# Side-chain swaps in a helical minibinder against a plasmid stabilization protein

The starting design is a 90-residue minibinder whose three helices lie against the strands and adjoining loops of a plasmid stabilization protein from Gammaproteobacteria. Every structure and binding outcome here is a computed prediction, and none comes from an assay.

Target: MTYSLSIHREAKKDIKKLHPHIRNRIITALEQISENPRLYGSILLSGYTDLYRYRVGHHRIIYRINDDELEILVLDAKPRGEAYKKY

Starting design: HPLTRKERIEKLVRWWRGVALHIAKAAERVVRSEKLSKEEKREELSDFIAILNVAINLLEEFAKENPEAAEVAELVKRIHARLVRMLEGV

Folding the sequences together gives this model.
């Protein structure tokens, strides 16, 4: 059973800017997530929700699984490391 | 009948509140871990912070039509600031 996968606006921008080689690897990973969202990703938030992380080289994909709607929302696809701003 | 757009937003706002609260707890466990290296702690906290950034952006969009979203966005910002301080201390 294949989930409907969509990509948050900011994550989509980040993916489009990537060098073709890493962008292709991320696209392949997104296809794998769509087909089997729990196979390669690790759970990011234990004991609460279906929020997952899948690492691809120096990048990682953070995504949400909604089993009721058979939907996966990709939230982030940035390089690993510090990614913050002050509020 | 299927959920309206208003009801879907209400569910998402409450879901993000739960995520942020659980991230705060998980982040404390990461900082205190004796099994994780400093680099591993930094990576885990950075991933949590990235999720909180996404939450804030979405909640601020929802705040135009859902008053609870504005309240939850402020909560998430406080948790985000706390995690940034944790990351800087690792």
């Amino acid at each position: 059973m294949t989930y409907s996968l969509s990509i948050h606006r900011e994550a989509k921008k980040d993916i489009k800017k990537l060098h073709p080689h890493i962008r292709n690897r991320i696209i392949t990973a997104l296809e794998q997530i769509s087909e089997n969202p729990r196979l390669y990703g690790s759970i990011l938030l234990s004991g609460y929700t279906d929020l997952y992380r899948y690492r691809v080289g120096h990048h990682r994909i953070i995504y949400r699984i909604n089993d009721d709607e058979l939907e996966i929302l990709v939230l982030d696809a940035k390089p690993r490391g510090e990614a913050y701003k002050k509020y | 009948h299927p959920l309206t757009r208003k009801e879907r937003i209400e569910k998402l706002v409450r879901w993000w509140r739960g995520v942020a609260l659980h991230i705060a707890k998980a982040a404390e466990r990461v900082v205190r871990s004796e099994k994780l290296s400093k680099e591993e702690k930094r990576e885990e906290l950075s991933d949590f912070i990235a999720i909180l950034n996404v939450a804030i952006n979405l909640l601020e969009e929802f705040a135009k039509e859902n008053p609870e979203a504005a309240e939850v966005a402020e909560l998430v910002k406080r948790i985000h600031a706390r995690l940034v301080r944790m990351l800087e201390g690792v």

Helix 1 lays W15, V19, H22 and I23 along the target's stretch from L45 to L51, while W16 rests on target L75. Helix 2 presents acidic E43, E44 and D47 to an arginine cluster around target R53, R55 and R60, then continues with hydrophobic I51 and V54. Helix 3 meets the target's tail at Y84 and Y87. Each mutant is made from the incumbent, the best design so far, and judged against it.

## D47E + K77V

This pair is predicted to be damaging. Binder D47 forms salt bridges with target R53, R55 and R60, and the longer glutamate keeps the charge but loses R60. On helix 3, valine gives up the packing of K77 against target Y87. Either loss could be responsible, since neither swap is tried alone.

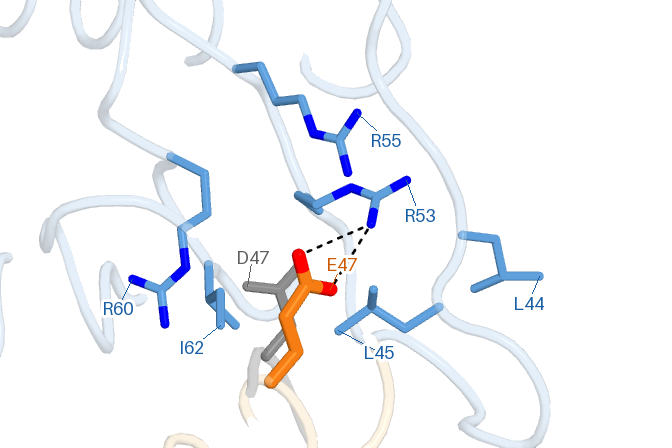
D47E near target R53, R55 and R60, with the old side chain gray, the new one orange and target residues blue. Each close-up shows one of several predicted models, with close polar atoms joined by dashes; the description keeps to bonds found in a majority of the models.

## H22I + I51L

Together these swaps are predicted to be severely harmful. In the incumbent, H22 lies against target L45 and Y48, and I51 against target L44, L51 and I62. The mutant cannot be placed reliably on the target, so there are no new contacts to show whether losing the histidine ring or reshaping position 51 matters more.

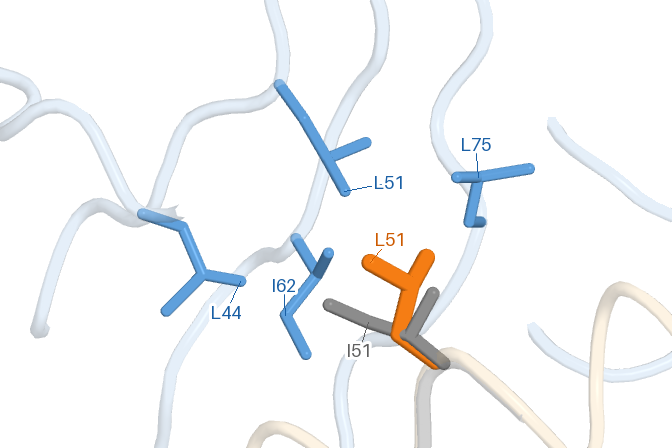
I51L, laid onto the incumbent's pose, with target L44, L51, I62 and L75.

## I51V

Valine here is predicted to be tolerated, with no real change. One carbon smaller and still β-branched, it keeps target L51 and I62 and trades target L44 for L45. The hydrophobic patch seems about equally well covered, and the starting design remains the incumbent.

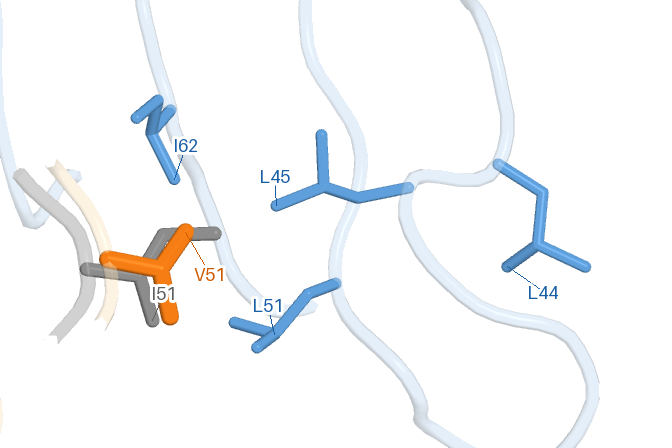
I51V among target L44, L45, L51 and I62.

## V19N

This swap is predicted to be very damaging. Binder V19 sits against the ring of target Y48, and with asparagine there is no dependable model of the complex. The side chains are close in size, so polarity is the likely problem: an amide is costly to bury without hydrogen-bond partners.

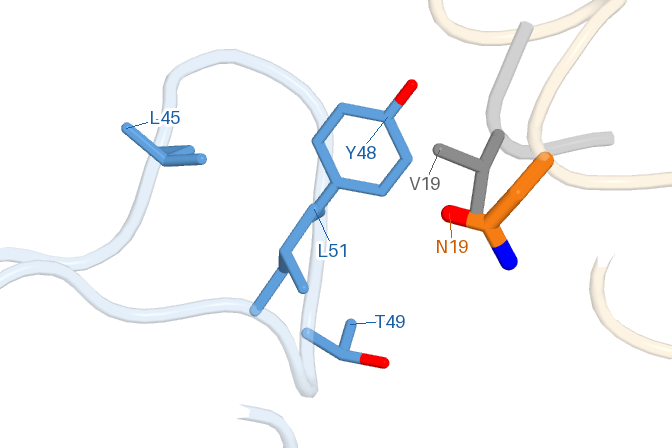
V19N beside target L45, Y48, T49 and L51.

## D47F + L58F

The two phenylalanines are predicted to be harmful. F47 packs against target L45, R53 and I62 but cannot form the aspartate's salt bridges, while F58 only grazes target H8, where leucine had packed. Lost charge pairing is a plausible cause, though the effects of the swaps are not separated.

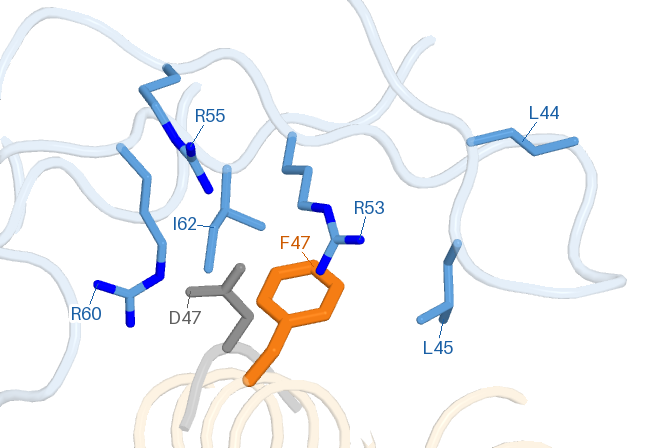
D47F with target L45, R53, R55, R60 and I62.

## L58Q

Glutamine at 58 is predicted to be harmless, though no gain. It leans on target H8 as leucine does, suggesting that this site need not be strictly hydrophobic. Binder D47 picks up target I62 and loses its bridge to target R55, a hint that this particular bridge is dispensable.

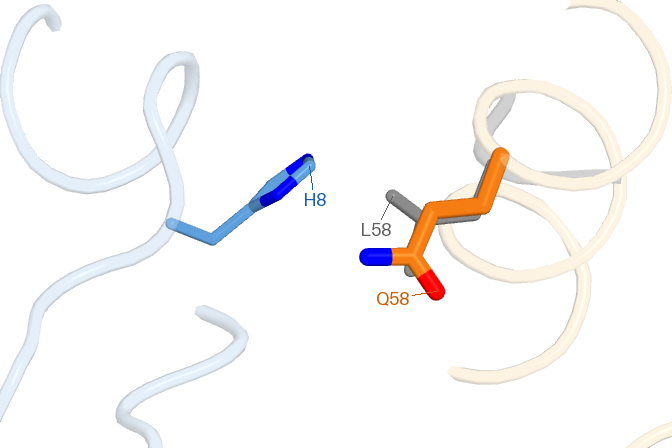
L58Q next to target H8.

## I49V

Trimming this helix 2 residue is predicted to be tolerated. Valine still reaches target Y84, so the extra carbon apparently adds little. Hydrogen bonds appear from binder S46 to target R60 and from binder N53 to target Y87, but these and other small shifts bring no net advantage.

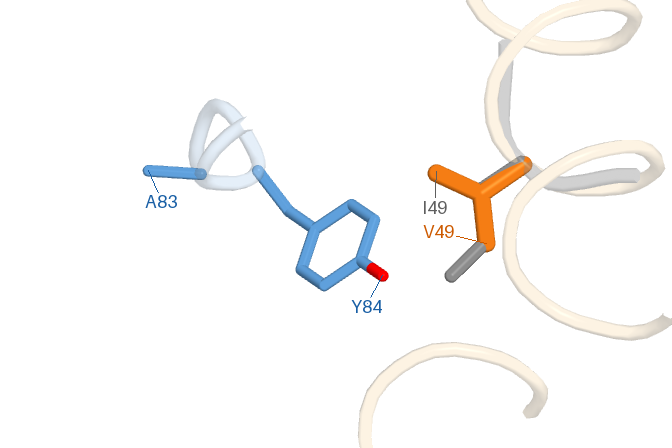
I49V beside target A83 and Y84.

## I23W

Tryptophan at 23 is predicted to be severely damaging. The isoleucine it replaces rests on target L45, and the mutant has no trustworthy docked arrangement. The fused rings may be too bulky for the space between helix 1 and the target.

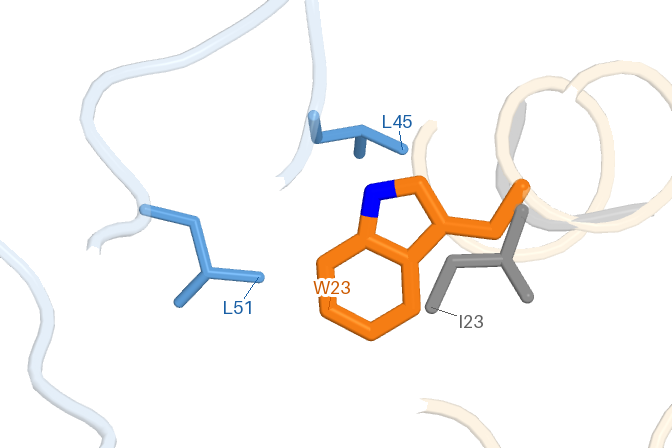
I23W, superimposed on the incumbent's pose, with target L45 and L51.

## W15H

Histidine here is predicted to be harmful. Binder W15 spans target T49, L51 and R64, whereas the smaller, more polar ring keeps only R64. Reduced coverage probably accounts for the setback, which a new contact between binder I23 and target Y48 does not offset.

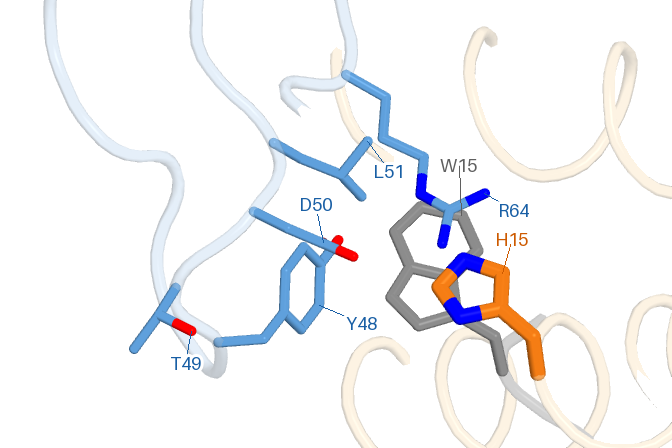
W15H with target T49, L51 and R64.

## W15Y + I23F

This combination is predicted to be advantageous and becomes the incumbent. Y15 packs against target Y48, D50 and R64 and hydrogen-bonds to D50, as suits a ring with a polar tip. F23 meets target L51 where isoleucine met L45, and binder V19 also gains target L51. Helix 1 appears better seated, but neither swap can claim the credit alone.

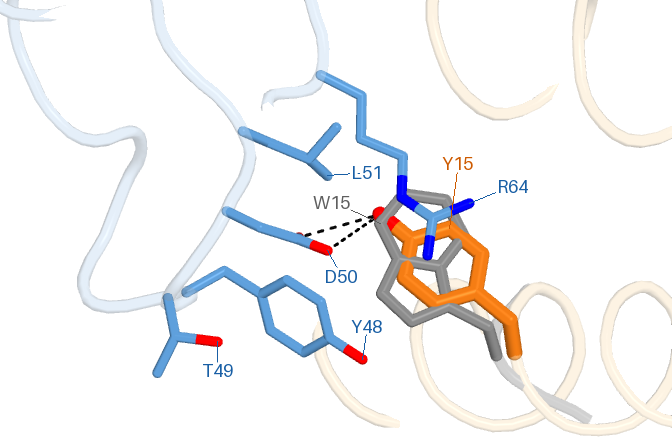
W15Y among target Y48, T49, D50, L51 and R64.

## L12E

Glutamate at 12 is predicted to be helpful, and it is carried forward with Y15 and F23. The leucine has no lasting contact with the target, while E12 forms a salt bridge with target R64, the arginine that Y15 rests against. That pairing seems to outweigh the loss of binder E43's bridge to target R80 and of binder L58's contact with target H8.

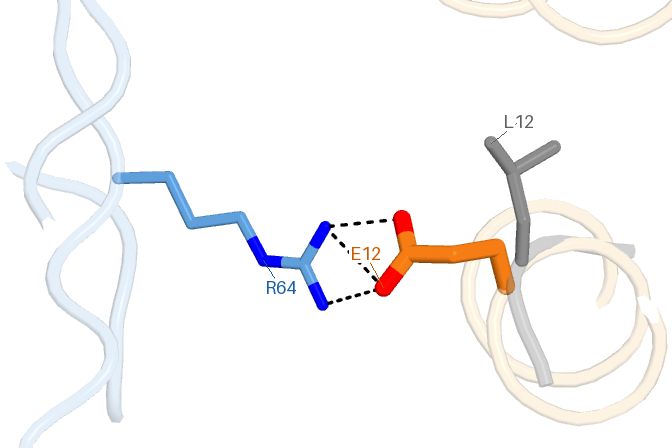
L12E and target R64.

## A81M

This helix 3 swap is predicted to be harmless but brings no benefit, and it is not kept. Alanine makes no consistent target contact, and even the longer methionine merely brushes target Y87. The position looks too peripheral to contribute much.

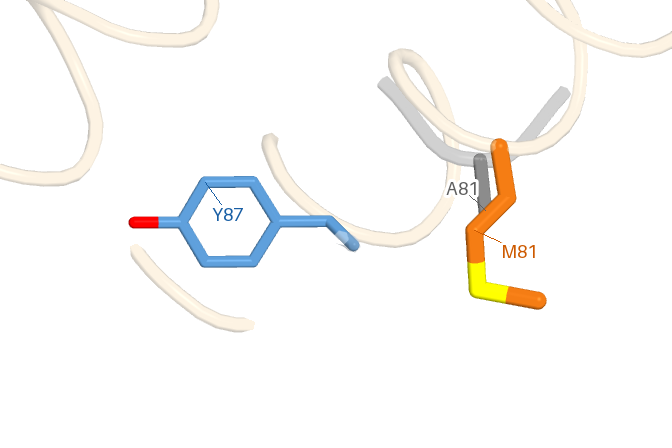
A81M near target Y87.

## Y15Q + F23Y

These swaps are predicted to be highly damaging. In the incumbent, Y15 engages target D50 and R64, and F23 lies on target S46 and L51; the mutant finds no convincing placement. Glutamine removes an aromatic face, while tyrosine brings a hydroxyl into a largely hydrophobic contact. Either could unseat helix 1.

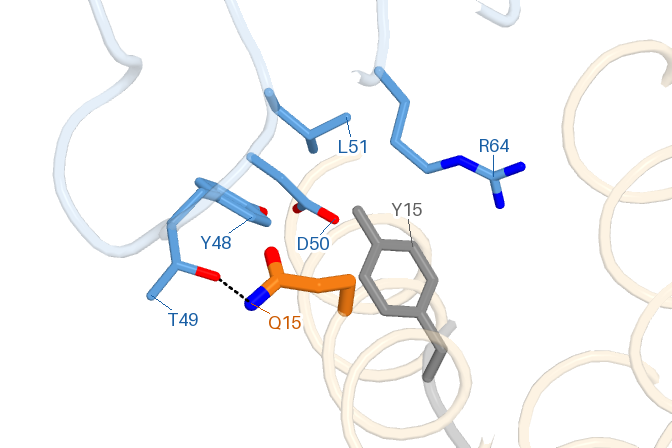
Y15Q with target Y48, D50 and R64.

## H22Y + F23Y

The double tyrosine mutant is also predicted to be very harmful. Binder H22 normally sits against target Y48, with F23 alongside, but again the mutant complex is too uncertain to read. Because F23Y is shared with the previous mutant, its hydroxyl is the natural suspect. It is never tried alone, however, and the larger ring at 22 may contribute.

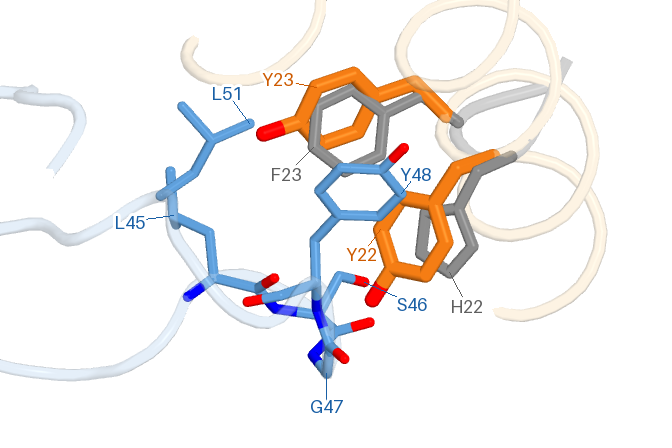
H22Y and F23Y, laid onto the incumbent's pose, with target L45, S46, Y48 and L51.

## I51V with E12, Y15 and F23 present

In this background, valine is predicted to be advantageous and joins the incumbent. Binder I51 touches target L51 and I62, whereas V51 touches target I62 and L75. Binder F23 also moves from target S46 to L45 while keeping target L51. The same swap is neutral in the starting design, so its value depends on context; perhaps the smaller residue leaves the phenylalanine room to settle.

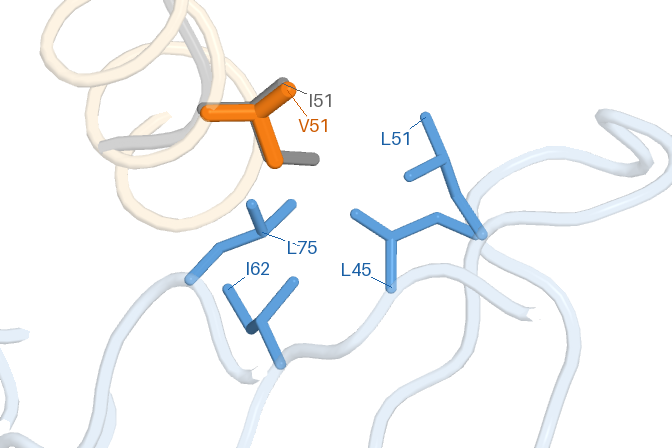
I51V among target L45, L51, I62 and L75.

## F48M

Methionine at 48 is predicted to be tolerated, leaving the incumbent unchanged. It lies against target S46 just as phenylalanine does, so a ring seems unnecessary here. An added hydrogen bond from binder E44 to that serine makes no evident difference.

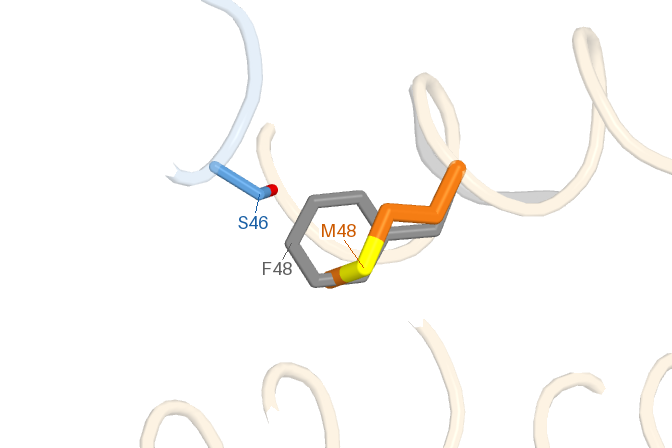
F48M beside target S46.

## A26T

This swap on helix 1 is predicted to be harmless, and no better than alanine. Threonine turns a glancing touch on target S46 into proper packing, but binder Y15 and V19 lose target Y48, and F23 loses target L45. Gain and losses may cancel, and A26 stays.

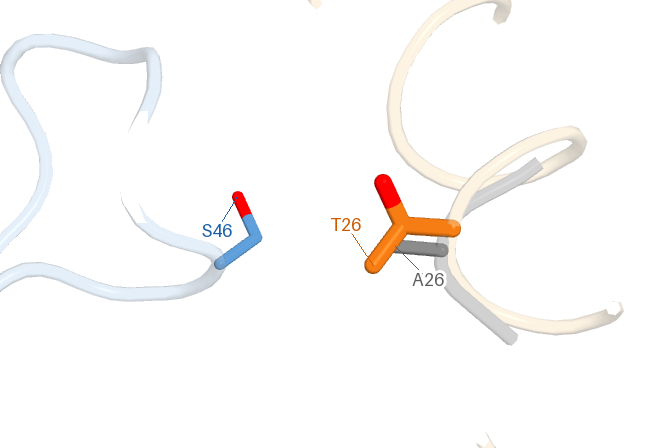
A26T next to target S46.

## V54F

A ring at 54 is predicted to be tolerated without improving the design. Phenylalanine keeps the valine's contacts with target H8 and L75 and extends to target L73. Meanwhile binder W16 and V51 both lose target L75, so the extra bulk appears mainly to redistribute packing. Valine is retained.

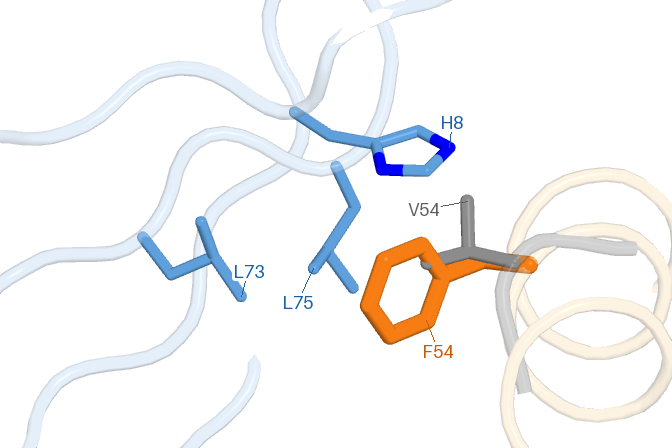
V54F with target H8, L73 and L75.

## F23M

Methionine at 23 is predicted to be harmless, roughly level with the incumbent, and is not adopted. It only skims target L45 and L51, where phenylalanine packs, although binder F48 now picks up target L45. The contacts do not fully explain why the looser fit carries no clear cost.

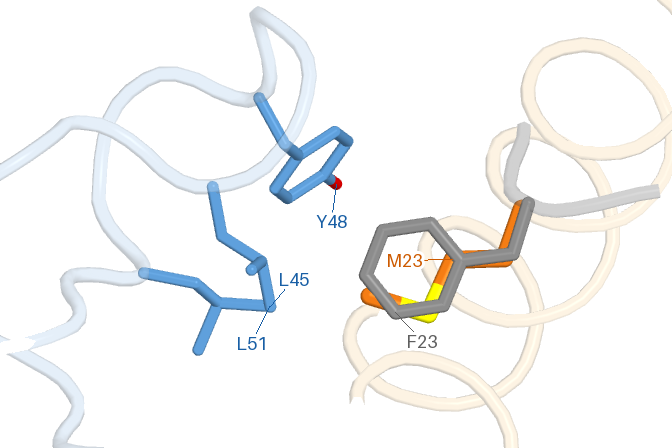
F23M near target L45, Y48 and L51.

## The design with L12E + W15Y + I23F + I51V

The best design overall carries these four swaps, which together are predicted to be strongly advantageous over the start, and its interface is modelled with confidence.

Final design: HPLTRKERIEKEVRYWRGVALHFAKAAERVVRSEKLSKEEKREELSDFIAVLNVAINLLEEFAKENPEAAEVAELVKRIHARLVRMLEGV

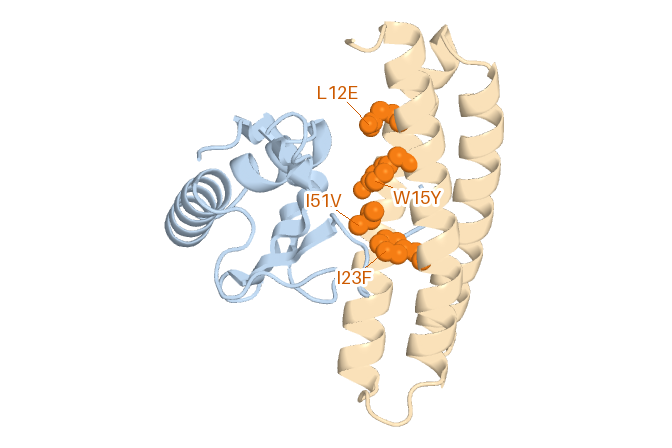
The whole final complex, with the target pale blue, the binder pale orange and side chains that differ from the start as orange spheres.

## What this target wants from a binder

The predictions favor a closely fitted helix 1 along the target's L45 to L51 stretch. That means a small hydrophobic residue at binder position 19, histidine retained at 22, and a nonpolar side chain at 23, where phenylalanine and methionine do about equally well. Nearby, they favor a large aromatic at 15, with tyrosine able to hydrogen-bond to target D50, and glutamate at 12 to pair with target R64.

On helix 2, they favor acidic residues facing the target's arginines, notably D47 against R53 and R60, and a compact valine at 51 once helix 1 carries its swaps. Binder I56, K77 and H80 cover target Y87. Binder positions 26, 48, 49, 54, 58 and 81 accept the alternatives tried without benefit, so extra contact alone is a poor guide.

The clearest things to avoid are asparagine at 19, tryptophan at 23 and histidine at 15, each predicted to be harmful by itself. Tyrosine at 23 and replacement of H22 or D47 also look unfavorable, though that evidence comes only from paired swaps.